Mutations in a nanobody directed at a Bacillaceae Immunity 22 family protein

Target, an Immunity 22 family protein: MQSNSAVSIWFGVSKSLHNLEEYVEVTYTEDGDSIDSRFGTSFGFGYYDEDKIEIHFFEEPLSDLDEILKDFSYSGSFIPSLKTVIQGDHLAHKINSVILLYDLEDDILSSEEGSGNIEMKYIATVPYMED

Starting nanobody (VHH): QVQLQESGGGLVQPGGSLRLSCAASGRTSIINRMGWFRQAPGKGREFVASIKSLSGKTDYTDSVKGRFTISRDNAKNTMYLQMNNLKPEDTATYYCARLLPPKDPRGVDDKGHWGQGTQVTVSS

Co-folded model of the target and the binder:
């Protein structure tokens, strides 16, 4: 089966779950037009489909890829590919924030972005398989 | 892990009301969208309603629109389904579920995050 599905992965540090949620939040005008999130603006793709994002905030920072990603959708199918890209089972630094965007078609134009309350790094886009 | 626990079902007369609850625990910030499904005897599970965690946007199947209201209390990690003007055809086991980044926005992860459900029976 050919895979045309890919997940884009960010790791970072946020001061709180609330800060991470505000970072990815898409809002709307009274007319129903979307307002790009700070996340989409920061990495240059702008709008993203709210149905295709998963996030998580860890109270205790960690670096083990399996532990970080085990509860994300389809993670069993994409963790091996990510480990190949990172060339290891662990990140060099502990993180507490994860953003996954499934099937983003736009280019990601920055690798690191942040201010004060949140810093995020684009890690990779890797294939995943639907069950 | 995310765990979901349903409650609030019961026996009511037509026209009555019930409020279902779905309490979430574990890695709850991972949840993009939560929803209610129902299954009548001899039928498949069908979508009832969903709510997005961040925006609070809702979706309803046509047969319940205007009668059911889904809501969420983020501080308690609990989703509610207020069911008003209940009809005999609403009789079913109601299940809550985590909805995943899907090719189908009403779809669930096929790894079976279905609990025991809560029974709603509408009869005179």
């Amino acid at each position: 089966m050919q895979s045309n599905s890919a997940v884009s992965i960010w790791f970072g540090v946020s001061k709180s779950l609330h800060n991470l949620e505000e970072y990815v939040e898409v809002t709307y005008t009274e007319d129903g037009d979307s307002i790009d999130s700070r996340f989409g603006t920061s990495f240059g793709f702008g709008y993203y489909d709210e149905d295709k994002i998963e996030i998580h905030f860890f109270e205790e920072p960690l670096s083990d890829l399996d532990e970080i990603l085990k509860d994300f959708s389809y993670s069993g199918s994409f963790i091996p590919s990510l480990k190949t890209v990172i060339q290891g089972d662990h990140l060099a630094h502990k993180i507490n924030s994860v953003i996954l965007l499934y099937d983003l078609e736009d280019d990601i134009l920055s690798s690191e972005e942040g201010s004060g309350n949140i810093e995020m790094k684009y890690i990779a886009t890797v294939p995943y398989m639907e069950d | 892990q995310v765990q979901l626990q349903e409650s609030g079902g019961g026996l009511v007369q037509p026209g009555g009301s019930l409020r279902l609850s779905c309490a979430a625990s574990g890695r709850t910030s991972i949840i993009n969208r939560m929803g209610w499904f129902r299954q009548a005897p001899g039928k498949g599970r069908e979508f009832v309603a969903s709510i997005k965690s961040l925006s609070g946007k809702t979706d309803y199947t046509d047969s319940v629109k205007g009668r059911f209201t889904i809501s969420r209390d983020n501080a308690k990690n609990t989703m509610y389904l207020q069911m008003n003007n209940l009809k005999p055809e609403d009789t079913a086991t109601y299940y809550c579920a985590r909805l995943l980044p899907p090719k189908d926005p009403r779809g669930v992860d096929d790894k079976g995050h279905w609990g025991q459900g809560t029974q709603v029976t509408v009869s005179s």

The site centres on the target strand from I53 to F58, flanked by an acidic loop (E50, D51) and the stretch from E67 to Y74, with E130 and D131 at its edge. Numbering is sequential along each chain, and residues below belong to the nanobody unless marked as the target's. All structures and changes in binding come from computational prediction, and none is measured experimentally. Each candidate is built on, and compared with, the template: the best design so far, initially the starting nanobody.

1. R27H, S29F, L54I and K57E together are predicted to weaken binding. In CDR1, R27 lies against target H56 and F58 and forms salt bridges with target E67 and D71, whereas histidine finds no lasting partner. F29 loses serine's hydrogen bond to the target F57 backbone. In CDR2, I54 only grazes the surface and E57 lets go of target Y28. Any of these losses could contribute.

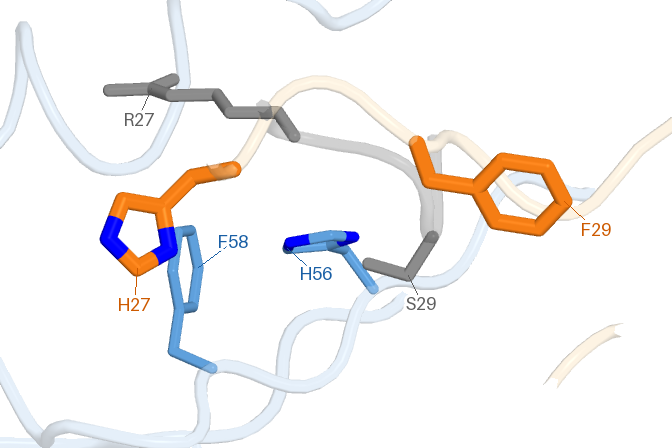
R27H and S29F near target H56 and F58, with the old binder overlaid on the new pose, old side chains gray, new ones orange and target residues blue. In every panel, a dashed line is a polar contact in that particular model; a bond that most other predictions lack is treated as absent in the text.

2. With I30K, the modelled interaction gets much weaker. This CDR1 isoleucine rests on target D71 and F72 and makes a backbone hydrogen bond with target I55. Lysine merely leans on target I55, and S29 and L54 also lose contacts. A charged chain probably suits the aromatic surface poorly.

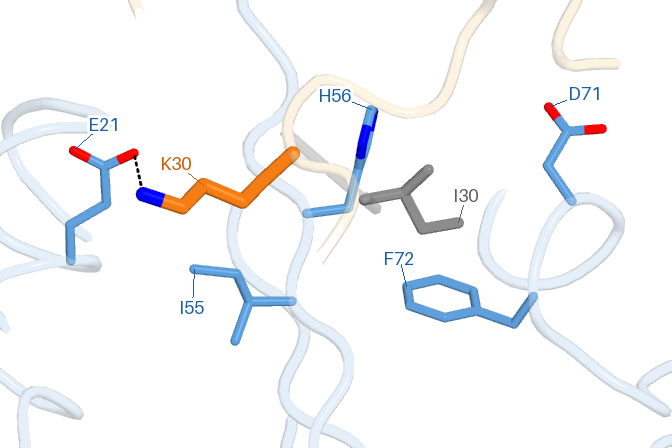
I30K with target E21, I55, H56, D71 and F72.

3. The CDR3 mutant D110W is predicted to bind worse. Tryptophan removes a like-charge pairing with target D131 but gains no stable contact, while R27 loses its hold on target H56 and D71. Relieving an apparent repulsion is not enough here.

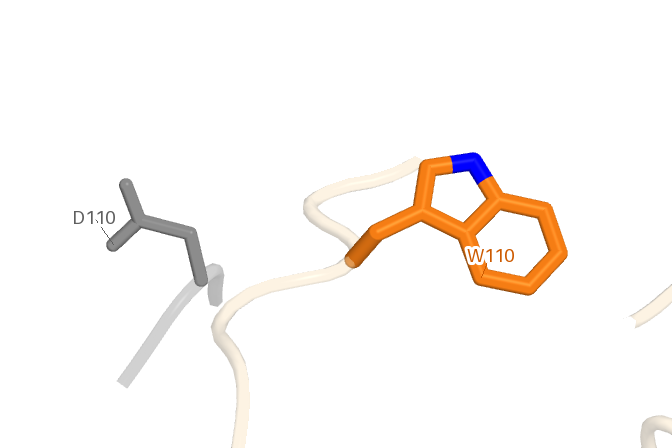
D110W, with the old binder overlaid on the new pose.

4. Combining R27F, K57R, D109A and D110T is predicted to weaken binding. R57 gains a salt bridge to target E50, but F27 only brushes target D71, and A109 and T110 in CDR3 stay clear of the target. An aromatic ring cannot replace the salt bridges of R27, a plausible but unisolated cause.

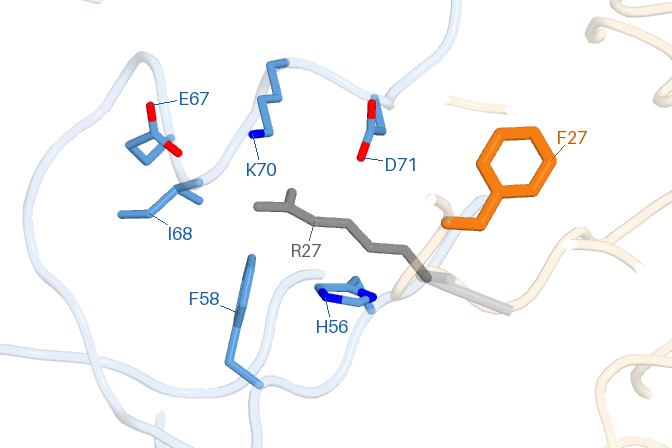
R27F with target H56, F58, E67, I68, K70 and D71.

5. K52F, in CDR2, is predicted to strengthen binding. Lysine forms a salt bridge with target D51, whereas phenylalanine lies against target E50 and D51. Exposed salt bridges often contribute little because water competes for the charges, so covering this loop with a ring may be worth more. This candidate becomes the template.

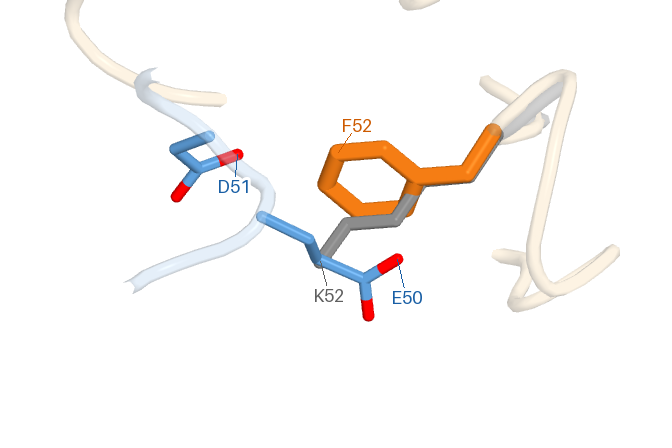
K52F with target E50 and D51.

6. I31T, in CDR1, makes the modelled interaction weaker. Neither side chain steadily touches the target, yet R27 loses its salt bridge to target E67, and P101 loses contact with target K52 and Y74. The effect may be indirect, through the shape of CDR1.

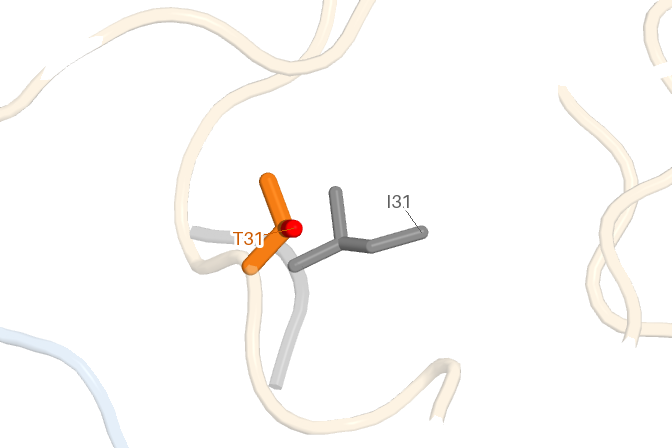
I31T in the nanobody.

7. K103R leaves predicted binding about the same. The CDR3 lysine skims target Y74, while arginine forms a salt bridge with target E130, and neighbouring P102 loses contact with target Y128. Gain and loss may cancel, and the mutation is not kept.

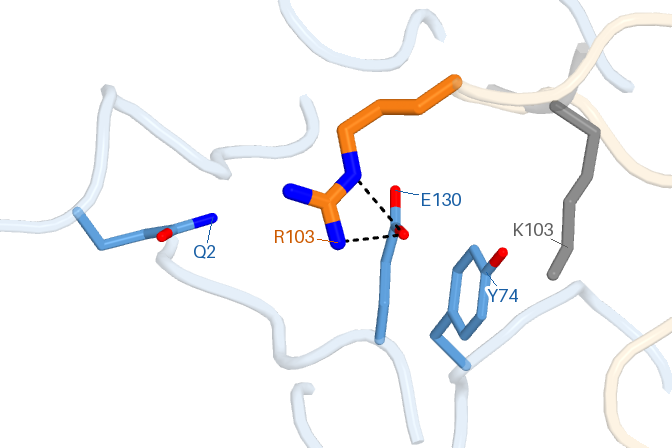
K103R with target Q2, Y74 and E130.

8. The candidate carrying S29D, I30P, R98S and L100G is predicted to bind worse. D29 loses serine's hydrogen bonds to target H56 and F57. P30 has no backbone NH, and the pairing with target I55 shifts to I31. In CDR3, S98 gives up arginine's salt bridge to target E54 and hydrogen bonds to target D71 and S73, while G100 scarcely reaches the surface. The individual effects cannot be separated.

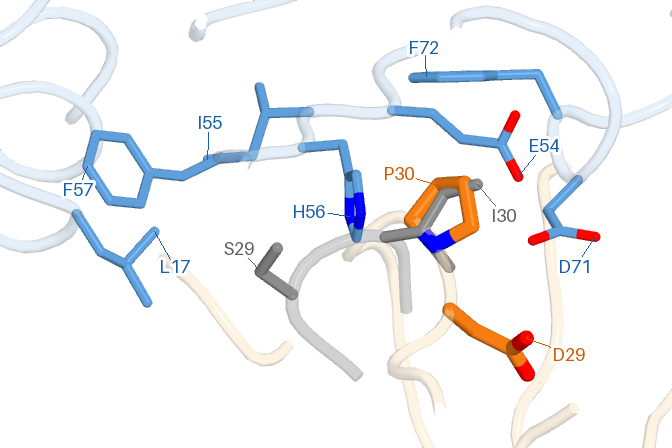
I30P and S29D with target L17, E54 to F57, D71 and F72.

9. With R27M, S29D, L54Y and K57M, the modelled interaction gets weaker. M27 still touches target H56 and D71, but the methionines forfeit salt bridges to target E67, D71 and E50. Y54 contacts target I53 in place of E21, and D29 this time preserves serine's hydrogen bonds. Making the binder more negative against an acidic site is a likely explanation.

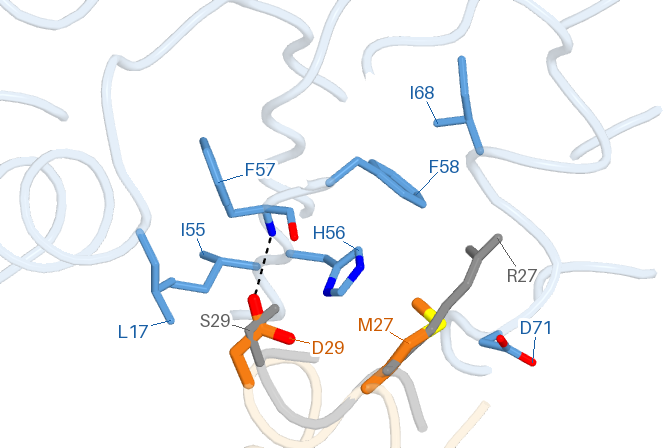
R27M and S29D with target L17, I55 to F58, I68 and D71.

10. I30T is predicted to weaken binding. Threonine touches target H56 and F72 but loses the contact with target D71 and the backbone bond to target I55. It is branched like isoleucine but smaller and more polar, so branching alone seems insufficient.

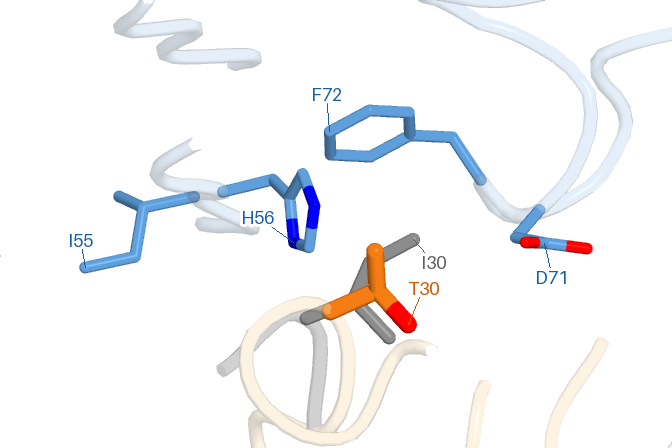
I30T with target I55, H56, D71 and F72.

11. The I30A candidate is also predicted to bind worse. Alanine keeps the backbone bond to target I55 and adds another to target H56, but no longer reaches target D71 or F72. R27 also loses its salt bridge to target E67. Backbone bonding apparently cannot make up for isoleucine's nonpolar bulk.

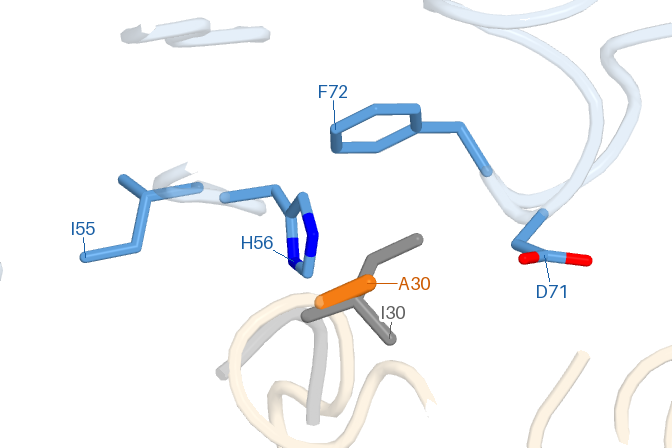
I30A with target I55, H56, D71 and F72.

12. S53W, L100P, P102G and K103R together make the modelled interaction stronger. In CDR3, G102 trades proline's packing against target K52, Y74, Y102 and Y128 for backbone hydrogen bonds with target D51, and R103 forms salt bridges with target E130 and D131. P100 makes only glancing contact, W53 in CDR2 makes none that lasts, and I30 loses its backbone bond to target I55. Since K103R alone is neutral, a reshaped loop may place the arginine better, though no single mutation can be credited. All four enter the template.

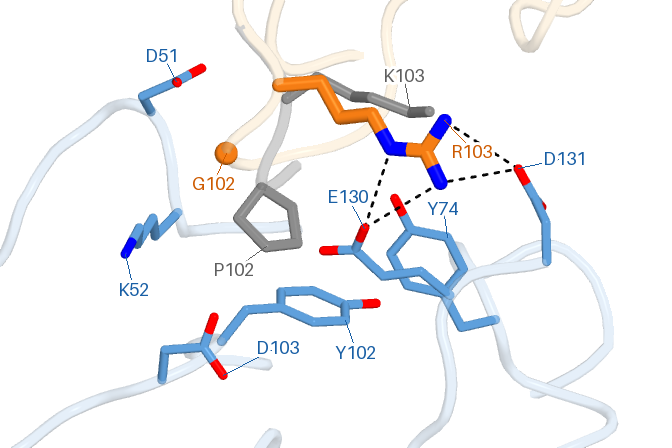
P102G and K103R with target D51, K52, Y74, Y102, E130 and D131.

13. On this template, I31T is again predicted to weaken binding. Position 31 still has no stable target contact. N32 loses its hydrogen bond to the target I53 backbone, but I30 and R98 regain others, so the contacts offer no clear explanation.

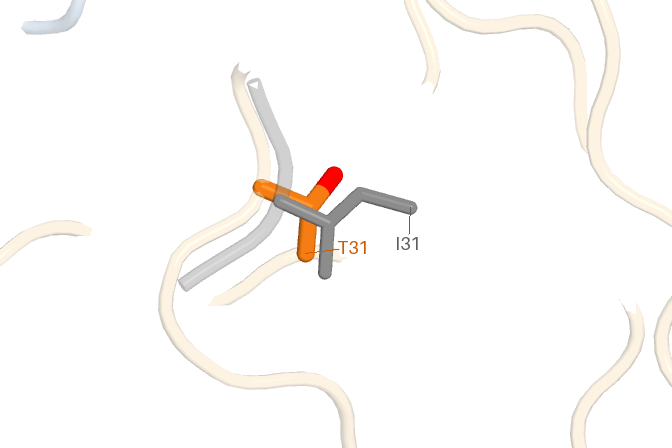
I31T in the nanobody.

14. T28I, in CDR1, gives a candidate predicted to bind worse. Neither residue steadily engages the target and nothing shifts elsewhere in the interface, leaving the result unexplained.

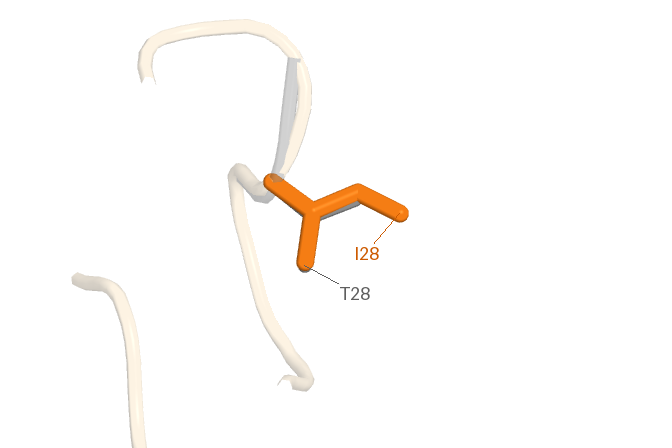
T28I in the nanobody.

15. F52K, P101A, R106Y and V108P are predicted to weaken binding greatly. The restored lysine makes salt bridges with target E50 and D51 in place of the ring's packing, while S55 and N32 lose hydrogen bonds to that loop. In CDR3, A101 keeps most of proline's contacts, and positions 106 and 108 remain off the target. Candidate 5 points to the reversion as a contributor, although the CDR3 mutations may add to it.

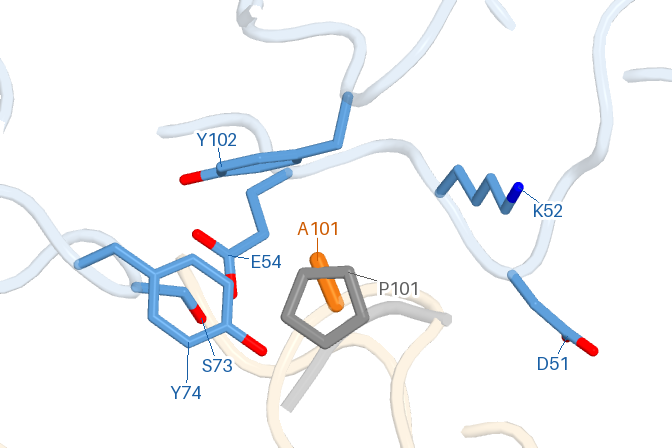
P101A with target D51, K52, E54, S73, Y74 and Y102.

16. With I31T, R33A, F52R and G112D, the modelled interaction gets far weaker. A33 in CDR1 loses the salt bridge to target D51. R52 makes its own but gives up the ring's packing, and N32 loses hydrogen bonds to the backbone of target E50 and I53. D112 in CDR3 just grazes target S73. I31T is unfavorable alone, and disruption around the acidic loop probably compounds it.

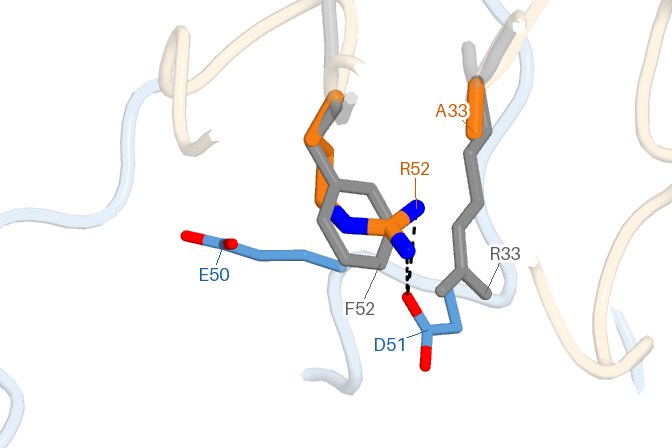
F52R and R33A with target E50 and D51.

17. P101A alone leaves predicted binding essentially unchanged. Alanine still sits against target E54 and Y102, and backbone hydrogen bonds to target S73 and Y74 may offset lost packing and the contacts N32 gives up. This suggests that P101A by itself does not explain candidate 15. The template keeps proline.

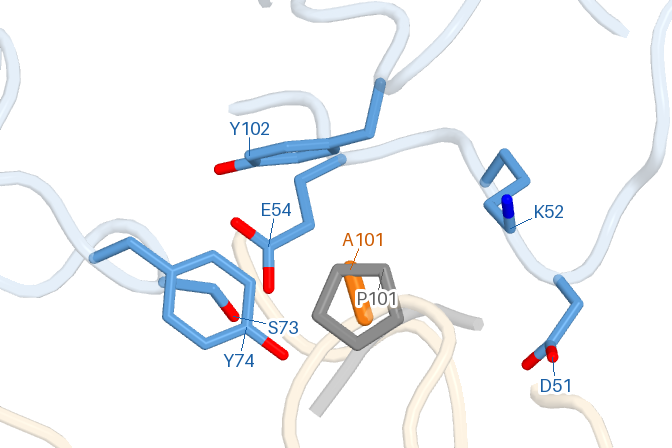
P101A with target D51, K52, E54, S73, Y74 and Y102.

The best design overall is candidate 12, which carries K52F, S53W, L100P, P102G and K103R. It is predicted to bind far better than the starting nanobody, and its interface is modelled with confidence.

Final sequence: QVQLQESGGGLVQPGGSLRLSCAASGRTSIINRMGWFRQAPGKGREFVASIFWLSGKTDYTDSVKGRFTISRDNAKNTMYLQMNNLKPEDTATYYCARLPPGRDPRGVDDKGHWGQGTQVTVSS

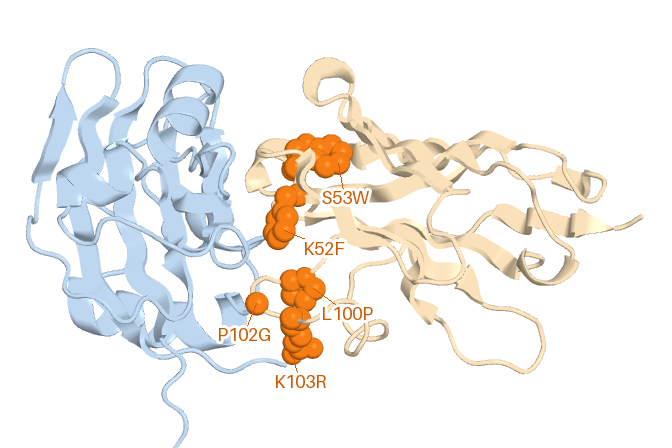
The whole final complex, with the target pale blue, the binder pale orange and side chains that differ from the start as orange spheres.

The predictions favor a binder that combines well-placed arginines with nonpolar packing. R27 pairs with target E67 and D71, R33 with target D51, R98 with target E54, and R103 with target E130 and D131, although none is shown to help in isolation. Position 30 favors isoleucine against target F72 over smaller, polar or charged side chains, while the small polar S29 and N32 hydrogen-bond to the target backbone. Position 52 favors phenylalanine over lysine even beside acidic residues, so charge matching alone is an incomplete guide. In CDR3, position 101 accepts proline or alanine, and P100, G102 and R103 are favored as a set that also includes W53 in CDR2. The predictions argue against stripping the interface arginines, returning a positive charge to position 52, or assuming that residues with little direct contact, such as T28, I31 and D110, are free to change.